Our target is a GrpB family protein, with this sequence: MAERTKIIEVVPYDSAWPQAFEQIAAAVNGWIGDLLIGIEHVGSTSVPGLAAKPIIDLDAVMRSRDVLPEVIERLAKQGFEHQGNLGIEGREAFRPTRDFGFTNYHLYVCAPDGAGYLEHLALRDYLRNHDEARDEYARLKLELARAHRTDIDAYVEGKTAFVRKILQQANRPTS

We start from this minibinder: MKDIKIKEYLEELKPLTGRQKMELSIFAHRELRKEFGLDAAEEFSEELVKNIPGLGEYFLAEEF

Predicted starting complex, target first:
Amino acid sequence: MAERTKIIEVVPYDSAWPQAFEQIAAAVNGWIGDLLIGIEHVGSTSVPGLAAKPIIDLDAVMRSRDVLPEVIERLAKQGFEHQGNLGIEGREAFRPTRDFGFTNYHLYVCAPDGAGYLEHLALRDYLRNHDEARDEYARLKLELARAHRTDIDAYVEGKTAFVRKILQQANRPTS
Amino acid sequence: MKDIKIKEYLEELKPLTGRQKMELSIFAHRELRKEFGLDAAEEFSEELVKNIPGLGEYFLAEEF
């Protein structure tokens, strides 16, 4: 509540971000790894060379949807609040309620066939393989952060059309 | 469910920011899960996003 005036910071890609992901993923594997098929680094920090807010996004991928109640229970014991799928089928958000000393992060727990998870992968993989799109997104984010220094909603909404375009391109057959 | 009540509810949501809509969704999920279970809470969240234009795209853009 008191943080409504936070400055939006988009910074150059940091080569330390993969190690930050690995540190968080190791903890998550310790807590629920027997319920998962894997943990994916997603979001803009997973794309080398892409300027981003320095927040690590993780998708922990469940073996099946059936393990979700156990995931919720175990993560609650570790201090994570389950926030629900927030209307995105197959993707569950969790918020830490204690400080583990990690780089800032978002933890998602996903069904392997969930649309939200597949969209995360499609966006990541496309941007990893298309330097021109990656650089266009970086410029867009830098412009939005400058134009909307403290308005996170305007910043996020300004990205929406680009994200939709990339998903449409990632789903097209290519030569 | 009656179209008039849905429209009135959506009118009350319009002035909220995307962040405020998200926090409301998290609160609603938590309360519905307690009373009606996980499946019902998640179905409600999916219905909410379906009836608020652009909200699902907003969440995806925030997550990337």

Every structure and binding effect that follows comes from computation rather than measurement.

## Candidate 1: L38V and E62P

If we engineer L38V and E62P into this binder, the target is predicted to find it a looser partner. The binder's Leu38 rests against target His82, a contact the shorter valine loses. In the fourth helix, proline gives up Glu62's packing on target Val156, and the pose shifts. Proline may distort that helix, but either change could be responsible. The starting design remains our best so far, the incumbent.

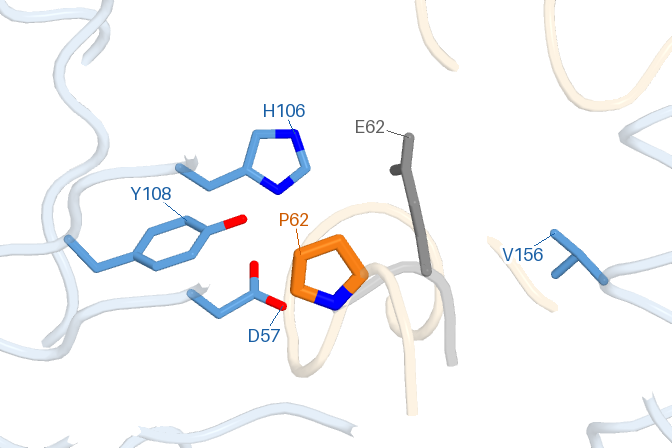
Here is E62P near target Asp57, His106, Tyr108 and Val156, with the old side chain gray, the new one orange and target residues blue. Here and below, any dashes link polar atoms that lie close in one sampled model; only those that persist from model to model count as bonds in the text.

## Candidate 2: Y58K and E63W

Our model estimates that Y58K with E63W diminishes binding. The binder's Tyr58 hydrogen-bonds to target Asp153 and lies against Val156 and Glu157, while its Glu63 pairs with target Arg91. The candidate has no reliable pose, so we can only suspect that lysine cannot replace the ring, or that tryptophan crowds a polar site.

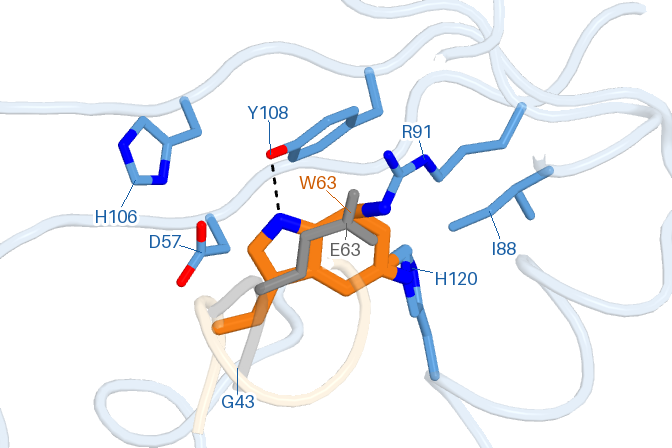
E63W appears among target Asp57, Arg91, Tyr108 and His120.

## Candidate 3: Y58H and F64I

Y58H with F64I likely disfavors complex formation, the model says. The binder's last residue, Phe64, nestles against target Gly43, Ser44, Leu123, Arg124 and Leu127. Isoleucine may fill that pocket less well, and histidine may lack tyrosine's reach, but the new pose is too uncertain to tell us.

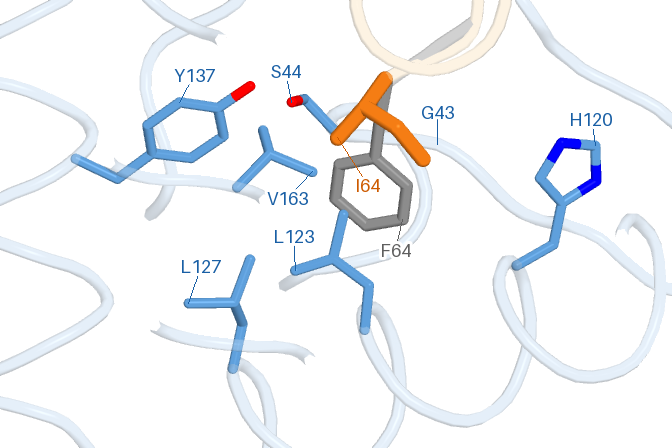
We see F64I with target Gly43, Ser44, Leu123 and Leu127.

## Candidate 4: H29R

For predicted binding to the target, H29R is very harmful. His29, in the binder's second helix, sits against target Gly84, and so lies close to the target's backbone. A long, charged arginine may not fit there, although we have no dependable pose to check.

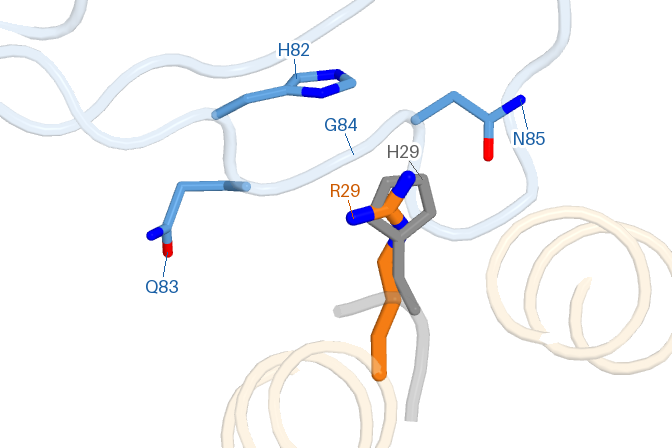
H29R is shown beside target His82, Gln83, Gly84 and Asn85.

## Candidate 5: E8K

Put E8K into this binder, and the target is expected to find it an essentially unchanged partner. Position 8 lies in the binder's first helix, where neither side chain keeps a contact with the target. That is probably why reversing the charge matters so little. We keep the incumbent.

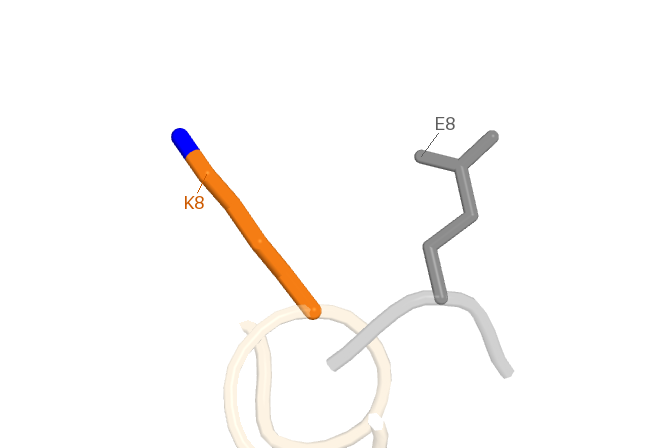
For E8K, the old binder is laid onto the new pose, with no target residue near enough to draw.

## Candidate 6: E62A

By our model's estimate, E62A leaves binding about the same. Alanine leans on target Val156 just as glutamate does, so the charge seems dispensable. This suggests that any trouble from the earlier E62P comes from proline itself rather than from losing the acid. The incumbent stays.

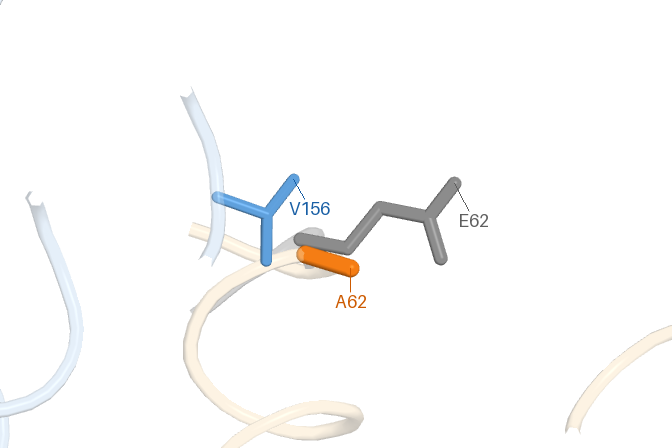
E62A is drawn next to target Val156.

## Candidate 7: E42M and E63S

E42M with E63S is predicted to favor complex formation strongly. The binder's Glu42 hydrogen-bonds to the backbone of target Asn85, but also sits near another negative charge, target Glu92. Methionine is neutral and only brushes target Leu68, His82 and Glu92. At binder position 63, serine trades the salt bridge to target Arg91 for a hydrogen bond, keeping the contacts with Tyr108 and His120.

Relief of repulsion and a better fit for a small polar residue are both plausible, but we cannot divide the credit. Both changes go forward in the new incumbent.

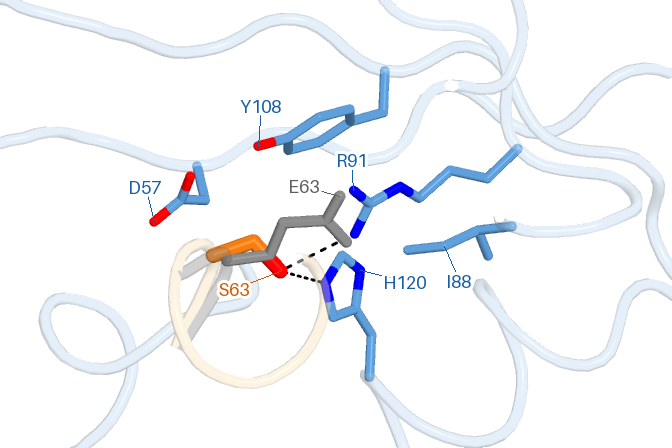
Here is E63S with target Arg91, Tyr108 and His120.

## Candidate 8: G18A

For binding as modelled, G18A is harmful. The incumbent's Gly18 makes a backbone hydrogen bond to target Asp153, whereas alanine merely grazes that residue. Even a methyl group may be enough to disturb this close approach, so we keep glycine.

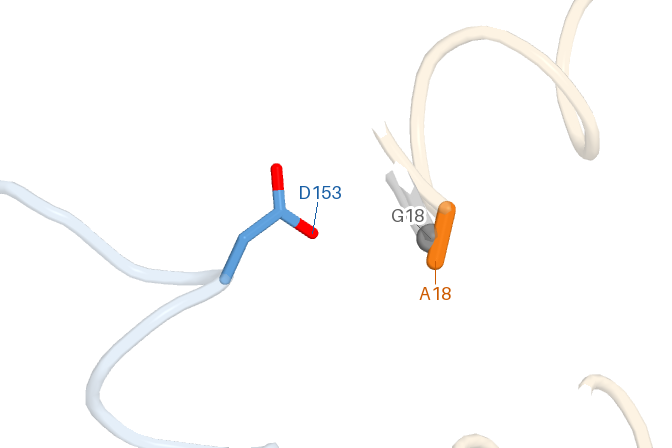
G18A appears beside target Asp153.

## Candidate 9: E57R

If we build in E57R, the target is predicted to find the binder a tighter partner. The binder's Glu57 touches target Thr160 and forms a salt bridge with Arg164. Arginine loses both and brings two positive charges together, so the local contacts do not explain the gain.

Elsewhere, binder Leu55 settles onto target Leu86 and Gly87, and binder Ser63 gains a backbone hydrogen bond with target Ser44 while releasing Arg91 and Tyr108. Perhaps the helix seats better overall. E57R joins the incumbent.

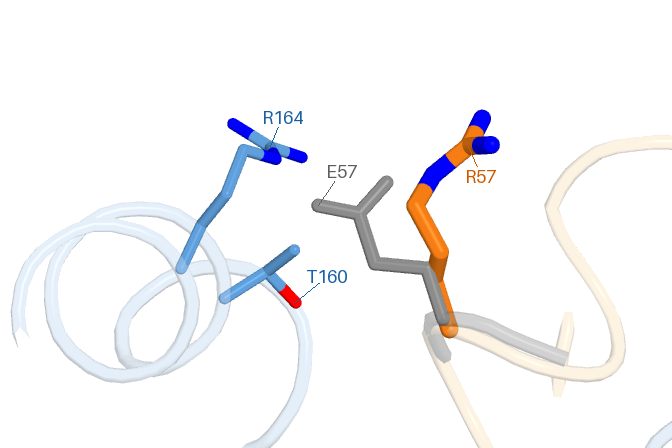
We see E57R with target Thr160 and Arg164.

## Candidate 10: I26Q and L38Y

Our model estimates that I26Q with L38Y sharply diminishes binding. The incumbent's Ile26 lies against target Gln83 and Leu86, and its Leu38 against target Ile72. Glutamine makes one greasy contact polar, and tyrosine adds bulk at the other. Either could hurt, and no trustworthy pose emerges to help us choose.

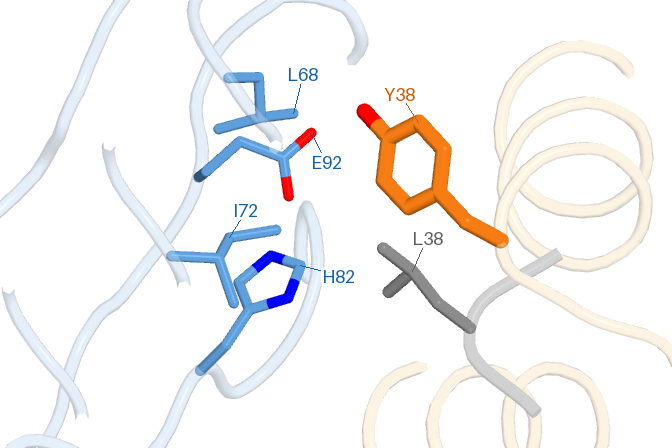
L38Y is shown among target Leu68, Ile72, His82 and Glu92.

## Candidate 11: S25Y and F64D

S25Y with F64D is expected to disfavor complex formation heavily. The binder's Ser25 hardly reaches target Leu86, whereas tyrosine adds packing and hydrogen bonds along target Gly84 to Leu86. Aspartate at the binder's end hydrogen-bonds to target Ser44 and Tyr137, but abandons the ring's packing on Leu123, Arg124 and Leu127. That loss probably outweighs the added contacts, though neither change is tested alone.

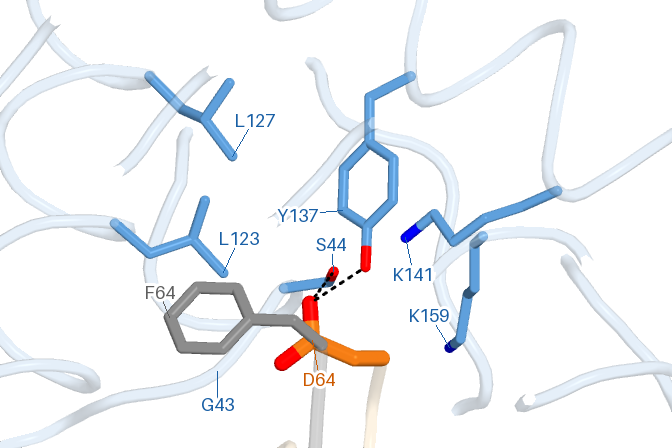
F64D is drawn with target Ser44, Leu123, Leu127 and Tyr137.

## Candidate 12: G18K

For computed binding, G18K is very harmful. In this incumbent, Gly18 just skims target Asp153. You might expect lysine to pair with that acid, yet the model cannot place the candidate with confidence. Taken with G18A, this suggests that the position needs glycine's small size or backbone freedom.

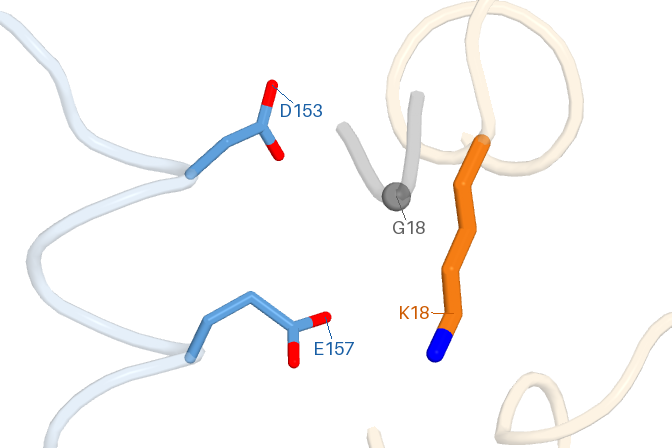
The G18K candidate is laid onto the incumbent's pose, near target Asp153 and Glu157.

## Candidate 13: R57Q and S63H

Engineer in R57Q and S63H, and the target is predicted to find this a looser partner. Glutamine replaces the like-charge encounter with target Arg164 by a hydrogen bond. Histidine keeps serine's bonds to target Ser44 and His120, and adds contacts with Asp57, Arg91 and Tyr108. All of that looks attractive, so the contacts leave this result unexplained. The incumbent keeps Arg57 and Ser63.

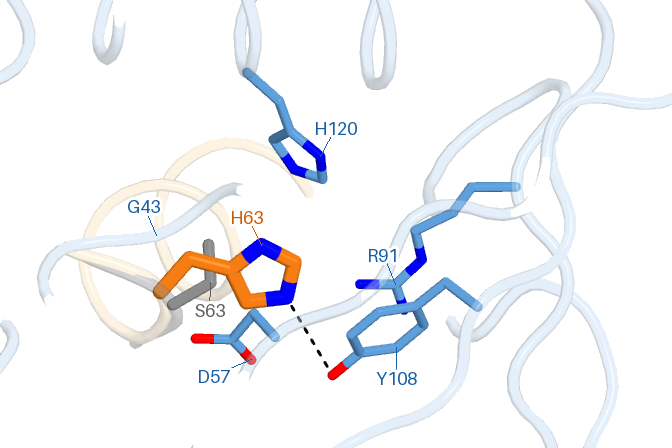
Here is S63H among target Asp57, Arg91, Tyr108 and His120.

## Candidate 14: F59A

Our model estimates that F59A boosts binding. The binder's Phe59 touches target Leu86, Ile88, Arg91 and Tyr108, and alanine retains only Ile88. But other contacts rearrange: binder Gly18 and Ser45 gain backbone hydrogen bonds to target Glu157 and Asn85, respectively, and binder Arg19 packs against target Asp153. Removing the ring may let the rest of the binder settle more comfortably. We carry F59A forward.

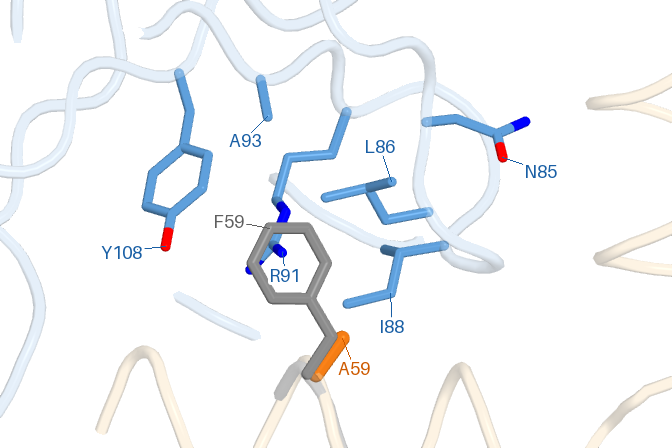
F59A appears with target Leu86, Ile88, Arg91 and Tyr108.

## Candidate 15: H29T

H29T likely leaves complex formation about the same, according to the model. The binder's His29 now spans target His82, Gln83 and Gly84, while threonine touches only Gln83. The ring seems optional, which hints that arginine's earlier problem is length or charge. The incumbent keeps histidine.

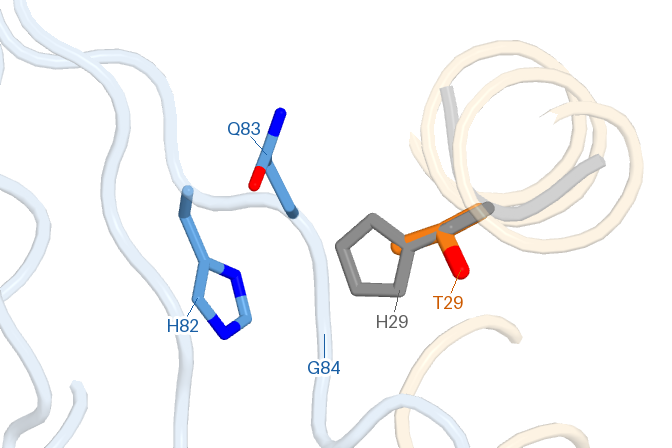
We see H29T beside target His82, Gln83 and Gly84.

## Candidate 16: A59E and F64M

For predicted binding, A59E with F64M is very harmful. Glutamate keeps alanine's contact with target Ile88, reaches Leu86 and forms a salt bridge with Arg91. Methionine holds on to target Leu123, but loses the ring's packing on Gly43, Val47, Arg124 and Leu127. The cost could come from a charge beside greasy residues, a poorly filled pocket, or both.

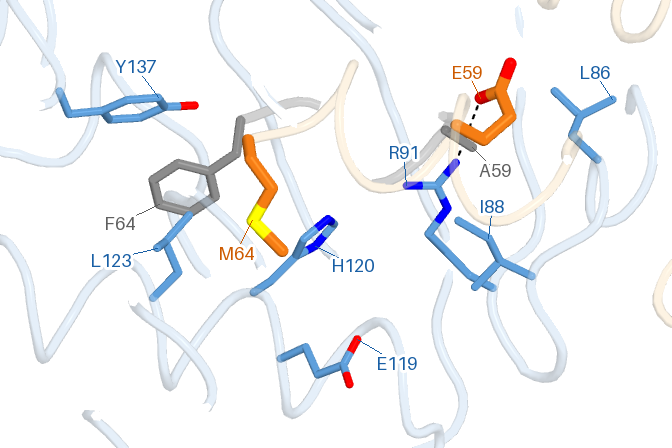
F64M and A59E are shown with target Leu86, Ile88, Arg91, His120 and Leu123.

## Candidate 17: G56H and Y58D

If G56H and Y58D go into this binder, the target is expected to find it a looser partner. Where the binder's Gly56 makes only glancing contact, histidine rests on target Ile88 and hydrogen-bonds to Glu119 and the Gly87 backbone. Aspartate, however, loses tyrosine's hold on target Asp153, Val156 and Glu157, and puts a negative charge beside Glu157. That seems the likelier cause, though the pair cannot prove it. Neither change is kept.

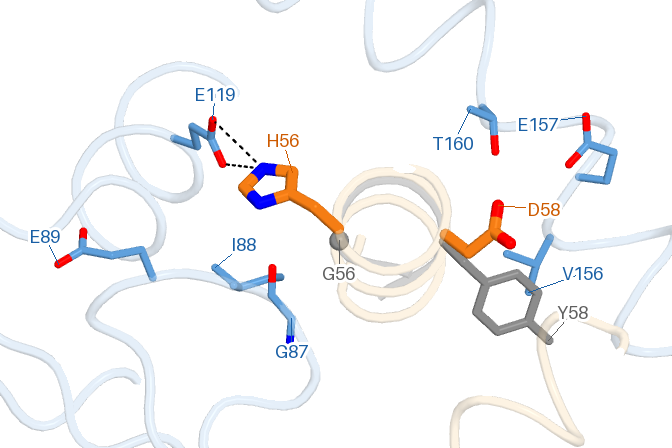
Y58D and G56H are drawn with target Gly87, Ile88, Glu119, Val156 and Glu157.

## What this target wants

The best design overall carries E42M, E57R, F59A and E63S. It is predicted to bind far better than the start, and its interface is modelled with confidence.

Here is its sequence: MKDIKIKEYLEELKPLTGRQKMELSIFAHRELRKEFGLDAAMEFSEELVKNIPGLGRYALAESF

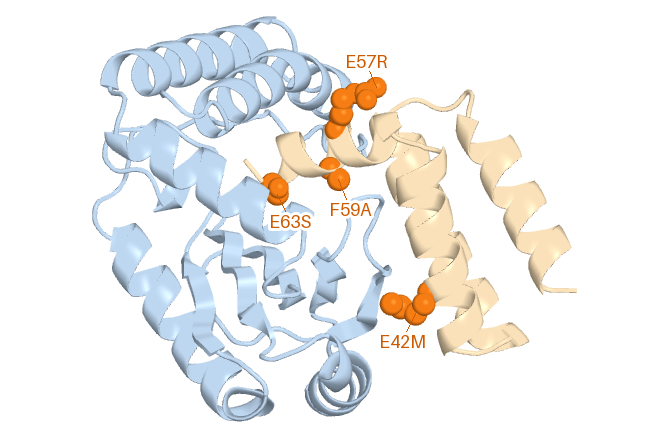
The whole final complex shows the target in pale blue, the binder in pale orange and the side chains that differ from the start as orange spheres.

So what do the predictions favor? At the binder's C-terminal end, they favor two aromatic anchors: Phe64 in the pocket lined by target Val47, Leu123 and Leu127, and Tyr58 against target Asp153, Val156 and Glu157. Every candidate replacing either fares worse, though always alongside a second change. Between them, small residues do well: alanine at binder position 59, and serine at 63, facing target Arg91 and His120. That serine's support comes jointly with neutral Met42, which removes a binder acid from beside target Glu92. Arginine is preferred to glutamate at binder position 57, for reasons that remain unclear.

Elsewhere, the predictions favor keeping binder Gly18 near target Asp153 and Glu157, and the binder's aliphatic Ile26 and Leu38 against target Leu86 and Ile72. The binder tolerates lysine at 8, threonine at 29 and alanine at 62.

They argue against a side chain at binder position 18 and against arginine at 29. Less directly, they discourage proline at 62, bulky rings at 63, and acids at 58, 59 or 64. Above all, they favor a good overall fit, since an extra hydrogen bond or salt bridge is no assurance of tighter predicted binding.